How do you hold on to a protein surface where greasy and aromatic side chains lie among lysines and arginines? A binder has to cover the nonpolar parts while sharing the space with charges that like to stay in water. That is the problem at this largely helical site on regulatory protein GemA.

Here is the target: MKRTGKNRLIQLIKIGQKRLGWEDDLYRAWLERHTGKRSCKDCSEAELSALADELRDLGALDQAGAVTSPPGGSGPDRPTRRQWSAALGLAKKCGLTGKPDDPAFVTFCKRIAKVENPRFLTRDGISNIMNGLERWLRYKQNKREK

And here is our starting minibinder, 65 residues long: SEEEEAAEEFLDRLFSLLRGTENEDTEFEAWDFFIEALRRYRKSGSGKSLREFFREALEEILREQ

Backbone model:
Amino acid sequence: MKRTGKNRLIQLIKIGQKRLGWEDDLYRAWLERHTGKRSCKDCSEAELSALADELRDLGALDQAGAVTSPPGGSGPDRPTRRQWSAALGLAKKCGLTGKPDDPAFVTFCKRIAKVENPRFLTRDGISNIMNGLERWLRYKQNKREK
Amino acid sequence: SEEEEAAEEFLDRLFSLLRGTENEDTEFEAWDFFIEALRRYRKSGSGKSLREFFREALEEILREQ
Repeated sequence: MKRTGKNRLIQLIKIGQKRLGWEDDLYRAWLERHTGKRSCKDCSEAELSALADELRDLGALDQAGAVTSPPGGSGPDRPTRRQWSAALGLAKKCGLTGKPDDPAFVTFCKRIAKVENPRFLTRDGISNIMNGLERWLRYKQNKREK
Repeated sequence: SEEEEAAEEFLDRLFSLLRGTENEDTEFEAWDFFIEALRRYRKSGSGKSLREFFREALEEILREQ
């Protein structure tokens, strides 16, 4: 029963990773920032539950429609609603407004994803944005712990 | 937009001032300064443009060098 519970949590976290389009480097950085570990297999059930809660907060694991009107088109190369929800959620954690027209977010997208406006982000582009925001959050955490 | 251009100009100059080594800490220190300046602009009722706020923030950093 307990082993089944951990396996279900690990599967849920992997679903969230896939839904957000997180490459392994981003996933490992995020995991390490929250747990100090680089693999879910090394995490306790409590740590895995907390990780799932974080993915739910980002909109990866349920119908949370934090972004009901994402910028840009709806083609297959465009970010999904879940990817938009997570990117804007991470932006808000960094101290931005959490809105796609925030000048700080627009500027971040220009520098990190090389797009003139967030509406031109692709799925790869928004993954790069989430990676940058995650690294910024790591910087803030390290700064606070010193 | 004019606000976006002001933000880019500010960050370019800020990265130039803070570049002692090429590392993530210097880059994210610049982003933290940027966010704080923008927060002060949004709180202000002074009527100054965002560009003016960024210029003043940069001058403040230069005085501390």

Every structure and outcome you will meet is a computed prediction, with nothing measured in a lab.

At the start, the binder's second helix lays F28, W31, F34, I35 and L38 across a patch that includes the target's L96, A104, F108, W136 and Y139. Binder D32 hydrogen-bonds to target W136 and pairs with K140 and K143, while the first helix meets the target's K110 and R111. In each round, a script makes replacements in the working design, meaning the best so far.

Round one is E8W/D32V, and the complex is predicted to form far less readily. Binder E8 only grazes the target, but valine at 32 cannot supply aspartate's hydrogen bond or salt bridges. That may be the cost, though the variant has no reliable pose, and the bulky tryptophan could share the blame. We keep the starting design.

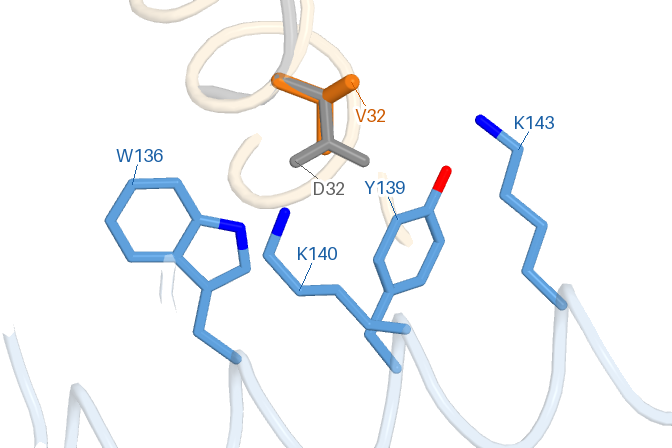
D32V laid onto the earlier pose, with the old side chain gray, the new one orange, and target W136, Y139, K140 and K143 blue. These views use one predicted model apiece and draw its polar contacts as dashes; the text counts only contacts that most of the models share.

Round two brings F28M/I35E, with little predicted consequence for complex formation. Methionine keeps the phenylalanine's contacts with target R135, W136 and Y139. Glutamate at 35 leaves target L96 but lies against G95 and W136 and reaches K140, so a salt bridge may offset the loss of a hydrophobic side chain. Neither replacement is kept.

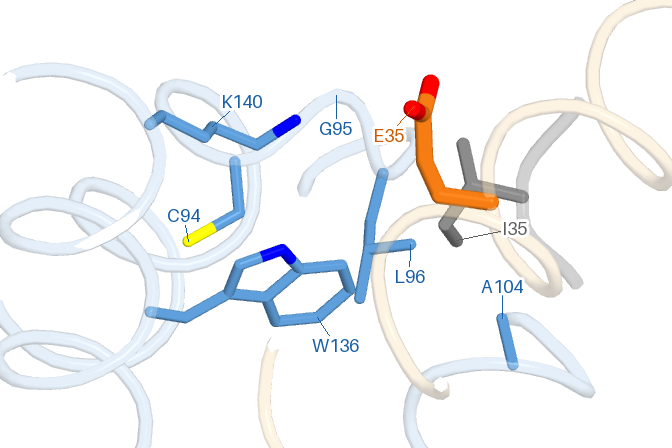
I35E among target G95, L96, W136 and K140.

For round three, D25I/I35S, the predicted binding outlook is strongly negative. Beforehand, binder D25 rests on target Y139, and I35 on L96 and W136; afterwards, the binder cannot be placed with confidence. Small, polar serine probably covers that patch poorly, although we cannot separate its effect from that of D25I. Both are dropped.

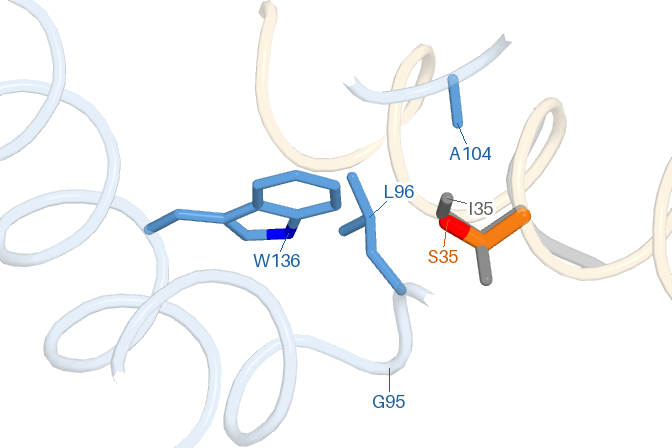
I35S laid onto the earlier pose, near target L96, A104 and W136.

With F15E/E27F in place in round four, the binder is expected to bind better. On the first helix, position 15 goes from leaning on target R111 to forming a salt bridge with it. On the second, a glutamate that hardly reaches target I112 becomes a ring that packs against it. Charge now meets charge and hydrocarbon meets hydrocarbon, so either could help. This becomes the working design.

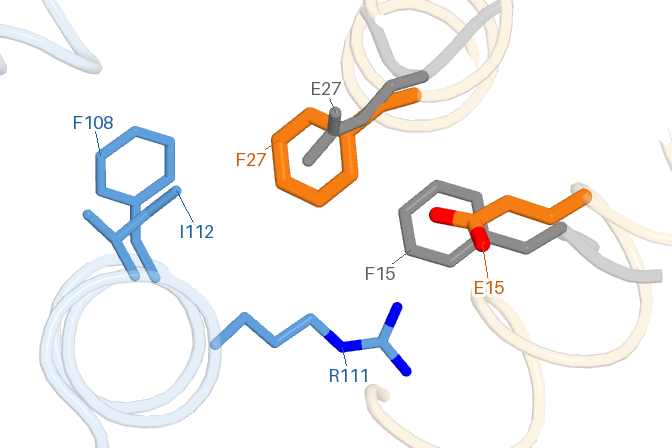
F15E/E27F with target F108, R111 and I112.

Apply N23D/F34Y in round five, and predicted binding goes up. Binder residue 23, in a loop, has no lasting contact in either form, and tyrosine at 34 sits on target A104 as phenylalanine does. Binder E8 trades a backbone hydrogen bond with target R111 for packing. These contacts do not really explain the gain, but both replacements carry forward.

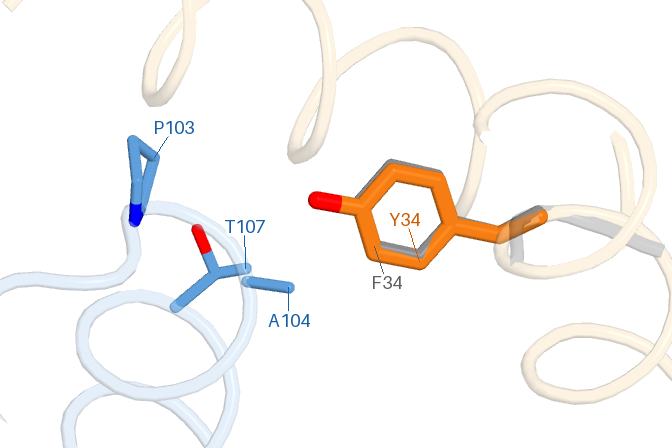
F34Y beside target P103, A104 and T107.

In round six, E4D/I35V compares unfavorably with the working design in computed binding. Each side chain loses a carbon. Aspartate at 4 keeps the salt bridge to target K110 but gives up P103 and V106, while valine at 35 keeps L96 and W136 but gives up G95. Shorter reach is a reasonable explanation at either position, and we keep neither.

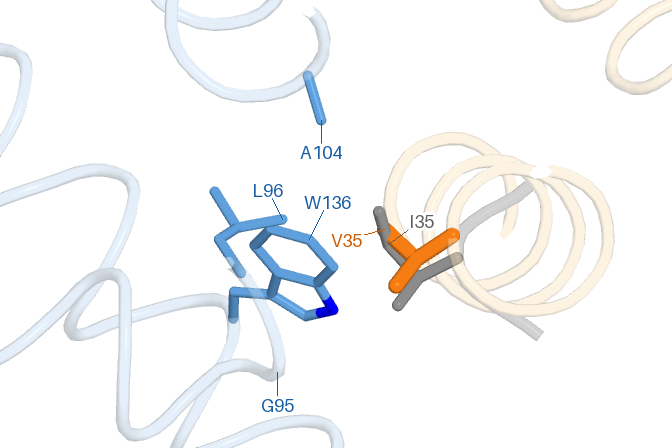
I35V facing target G95, L96 and W136.

Round seven is E29Y/D32Q, and the complex is predicted to form about as readily. Position 29 stays at the fringe of target Y139. Glutamine at 32 loses the salt bridges to K140 and K143, retains the hydrogen bond to W136, and packs against Y139. Set beside the earlier valine, this suggests that hydrogen bonding matters more here than charge. The working design stands.

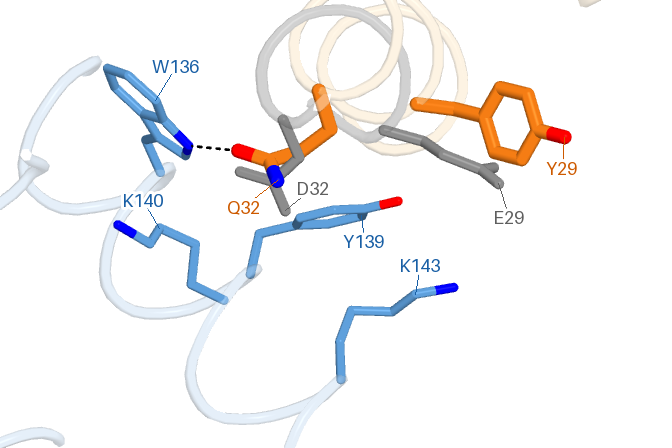
E29Y/D32Q with target W136, Y139, K140 and K143.

Round eight brings E29I/I35D, and the predicted consequence is a large loss in complex formation. No trustworthy pose emerges. Binder E29 has little contact to lose, whereas I35 covers target G95, L96 and W136. Why might aspartate hurt where glutamate was tolerated? Perhaps it puts a charge on that patch without the length to reach K140, though E29I may contribute. We discard both.

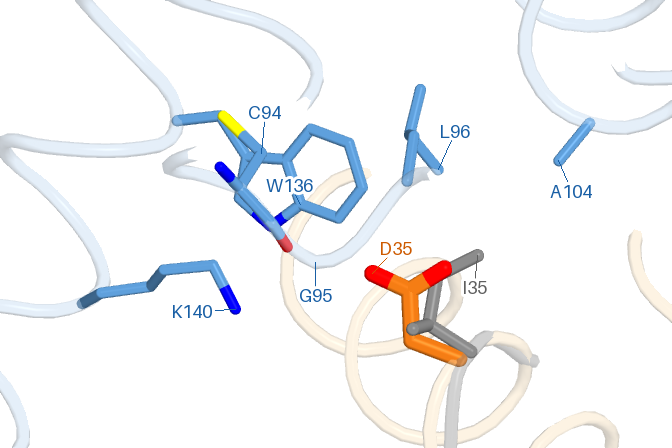
I35D laid onto the earlier pose, near target L96, W136 and K140.

For round nine, D25S/W31M, the modelled binding outlook is roughly neutral. Serine still touches target Y139. Methionine keeps F108 and W136 and exchanges T107 for A104, while binder F27 and F28 both gain contact with F108. Those rings may compensate for the missing tryptophan, even as binder E4 loses its salt bridge to target K110. Nothing carries forward.

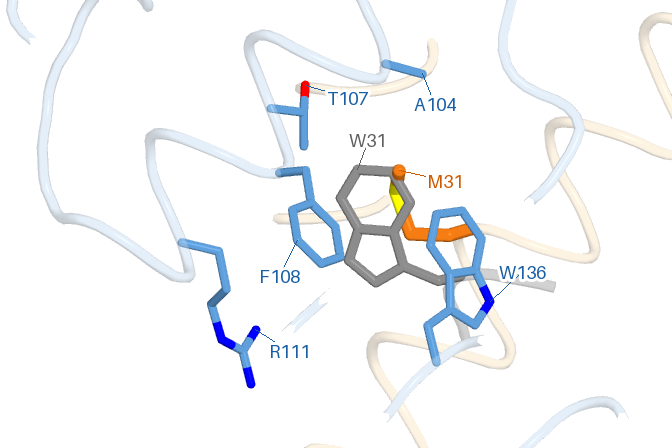
W31M among target A104, T107, F108 and W136.

With L11V/R42V in place in round ten, the binder is expected to bind far worse. Leucine at 11 lies against target R111, which valine scarcely reaches, and binder E8 loses its packing and salt bridge there too. Position 42 gives up only glancing contacts with target T97 and D102. A loosened hold on R111 is a plausible cause, as is valine's poor fit to helices. The pair is set aside.

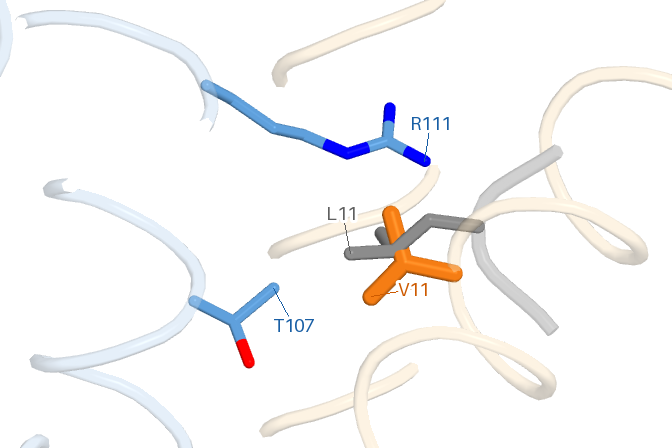
L11V beside target T107 and R111.

Apply E2A/E22D in round eleven, and predicted binding rises. Neither binder position, 2 in the first helix or 22 in the loop, touches the target steadily before or after, so contacts offer no explanation. Alanine favors helices and aspartate often suits turns, so the effect might lie within the binder itself. Both join the working design.

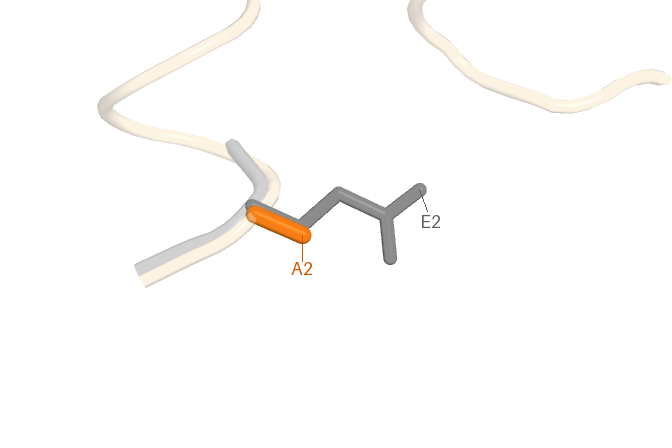
E2A, with no target residue close enough to draw.

In round twelve, W31M/I35V falls short of the working design in computed binding. Methionine keeps target A104, F108 and W136 but loses T107, while valine retains isoleucine's partners. On the first helix, binder E3 and E4 lose target P103. Valine at 35 has now appeared in two losing pairs, which hints that isoleucine fills the space better without proving it. We keep neither replacement.

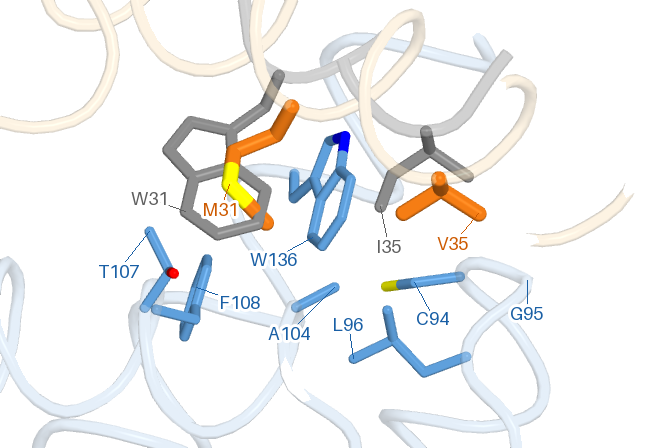
W31M/I35V with target L96, A104, T107, F108 and W136.

Round thirteen is D12I/W31M, and the complex is predicted to form far less readily. Isoleucine at 12 removes a salt bridge from the first helix to target R111 and offers no steady contact in return. Methionine again loses T107. Since W31M was tolerated alongside D25S, suspicion falls on the lost charge, although the background has changed. The working design stays.

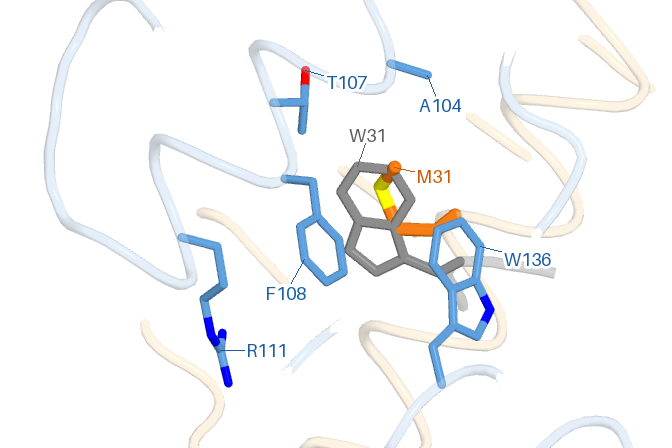
W31M near target A104, F108, R111 and W136.

Round fourteen brings L11F/W31M, with a predicted loss in complex formation. Phenylalanine at 11 fails to keep leucine's contact with target R111, and methionine settles on A104, F108 and W136 as before. Both a smaller and a larger residue at 11 have now accompanied losses, suggesting that leucine's shape matters. This pair also goes.

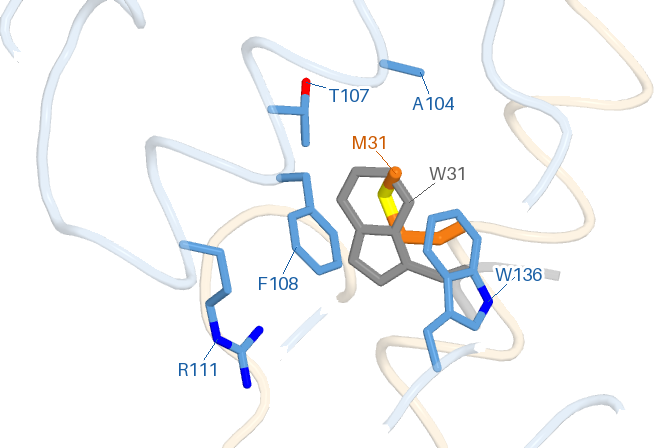
W31M beside target A104, T107, F108 and W136.

For round fifteen, E24Q/W31F, the predicted binding outlook is negative. Glutamine at 24 touches target R135 but cannot form glutamate's salt bridge. Phenylalanine at 31 holds T107, F108 and W136 but no longer reaches A104. Either the missing charge or the smaller ring could be responsible, and neither is retained.

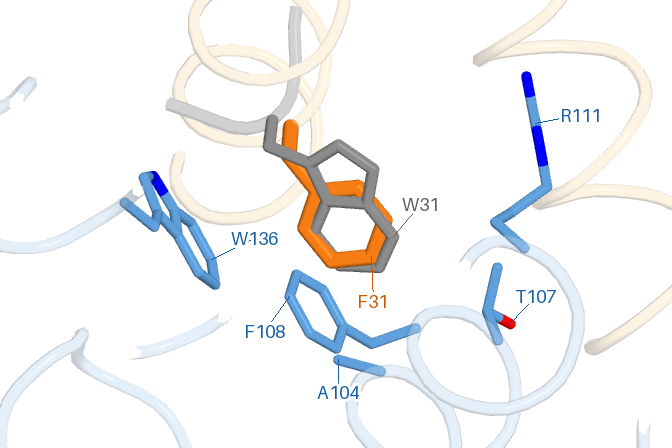
W31F among target A104, T107, F108 and W136.

With W31M/I61F in place in round sixteen, the binder is expected to bind better. Methionine touches target A104 and W136, giving up T107 and F108, while position 61, on the third helix, has no stable target contact in either form. The pose shifts: binder E3 and E4 leave target P103, E8 and L11 take it up, and L11 also reaches A104. No other W31M pair improves matters, so F61 may alter the binder's internal packing, alone or together with methionine. We keep both.

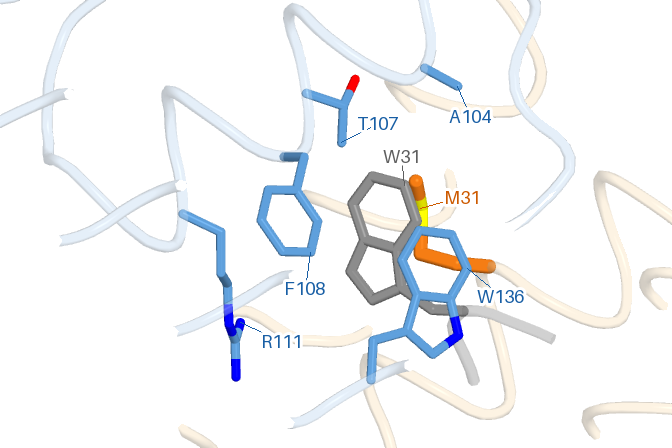
W31M with target A104, T107, F108, R111 and W136.

Our best design therefore carries E2A/F15E/E22D/N23D/E27F/W31M/F34Y/I61F. Its interface is modelled with confidence, and its predicted binding is far better than at the start.

Here is its sequence: SAEEEAAEEFLDRLESLLRGTDDEDTFFEAMDFYIEALRRYRKSGSGKSLREFFREALEEFLREQ

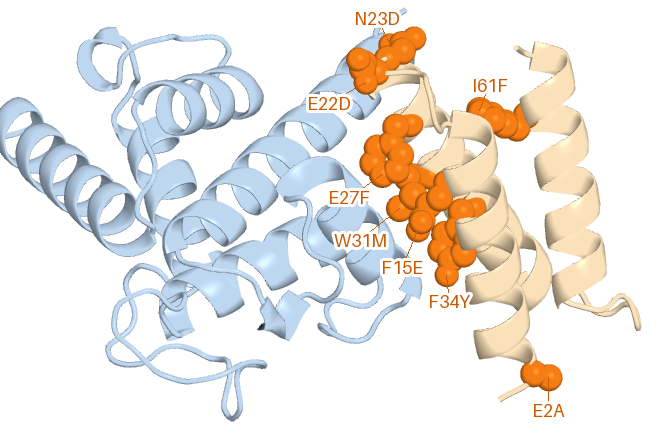
The whole final complex, with the target pale blue, the binder pale orange, and side chains that differ from the start as orange spheres.

So what does GemA want? The predictions favor a hydrophobic face on the binder's second helix: rings at 27 and 28 against target F108 and its neighbors, an aromatic at 34 over A104, and isoleucine at 35 against G95, L96 and W136. Position 31 takes tryptophan or, in a suitable background, methionine. Position 32 seems to need a hydrogen-bonding partner for target W136.

Around that face, they favor leucine at 11 and acids near the target's positive charges. In the final pose, binder L11 covers target P103, A104 and T107, while binder E15, E24 and D32 pair with target K110, R135 and K140, respectively. Target R111 is held by binder F27 and by backbone hydrogen bonds with L18 and T21.

The predictions argue against shortening 35, especially to something polar, resizing 11, or putting hydrophobic residues in place of the aspartates at 12 and 32. Because the replacements come in pairs, each of these preferences remains an inference.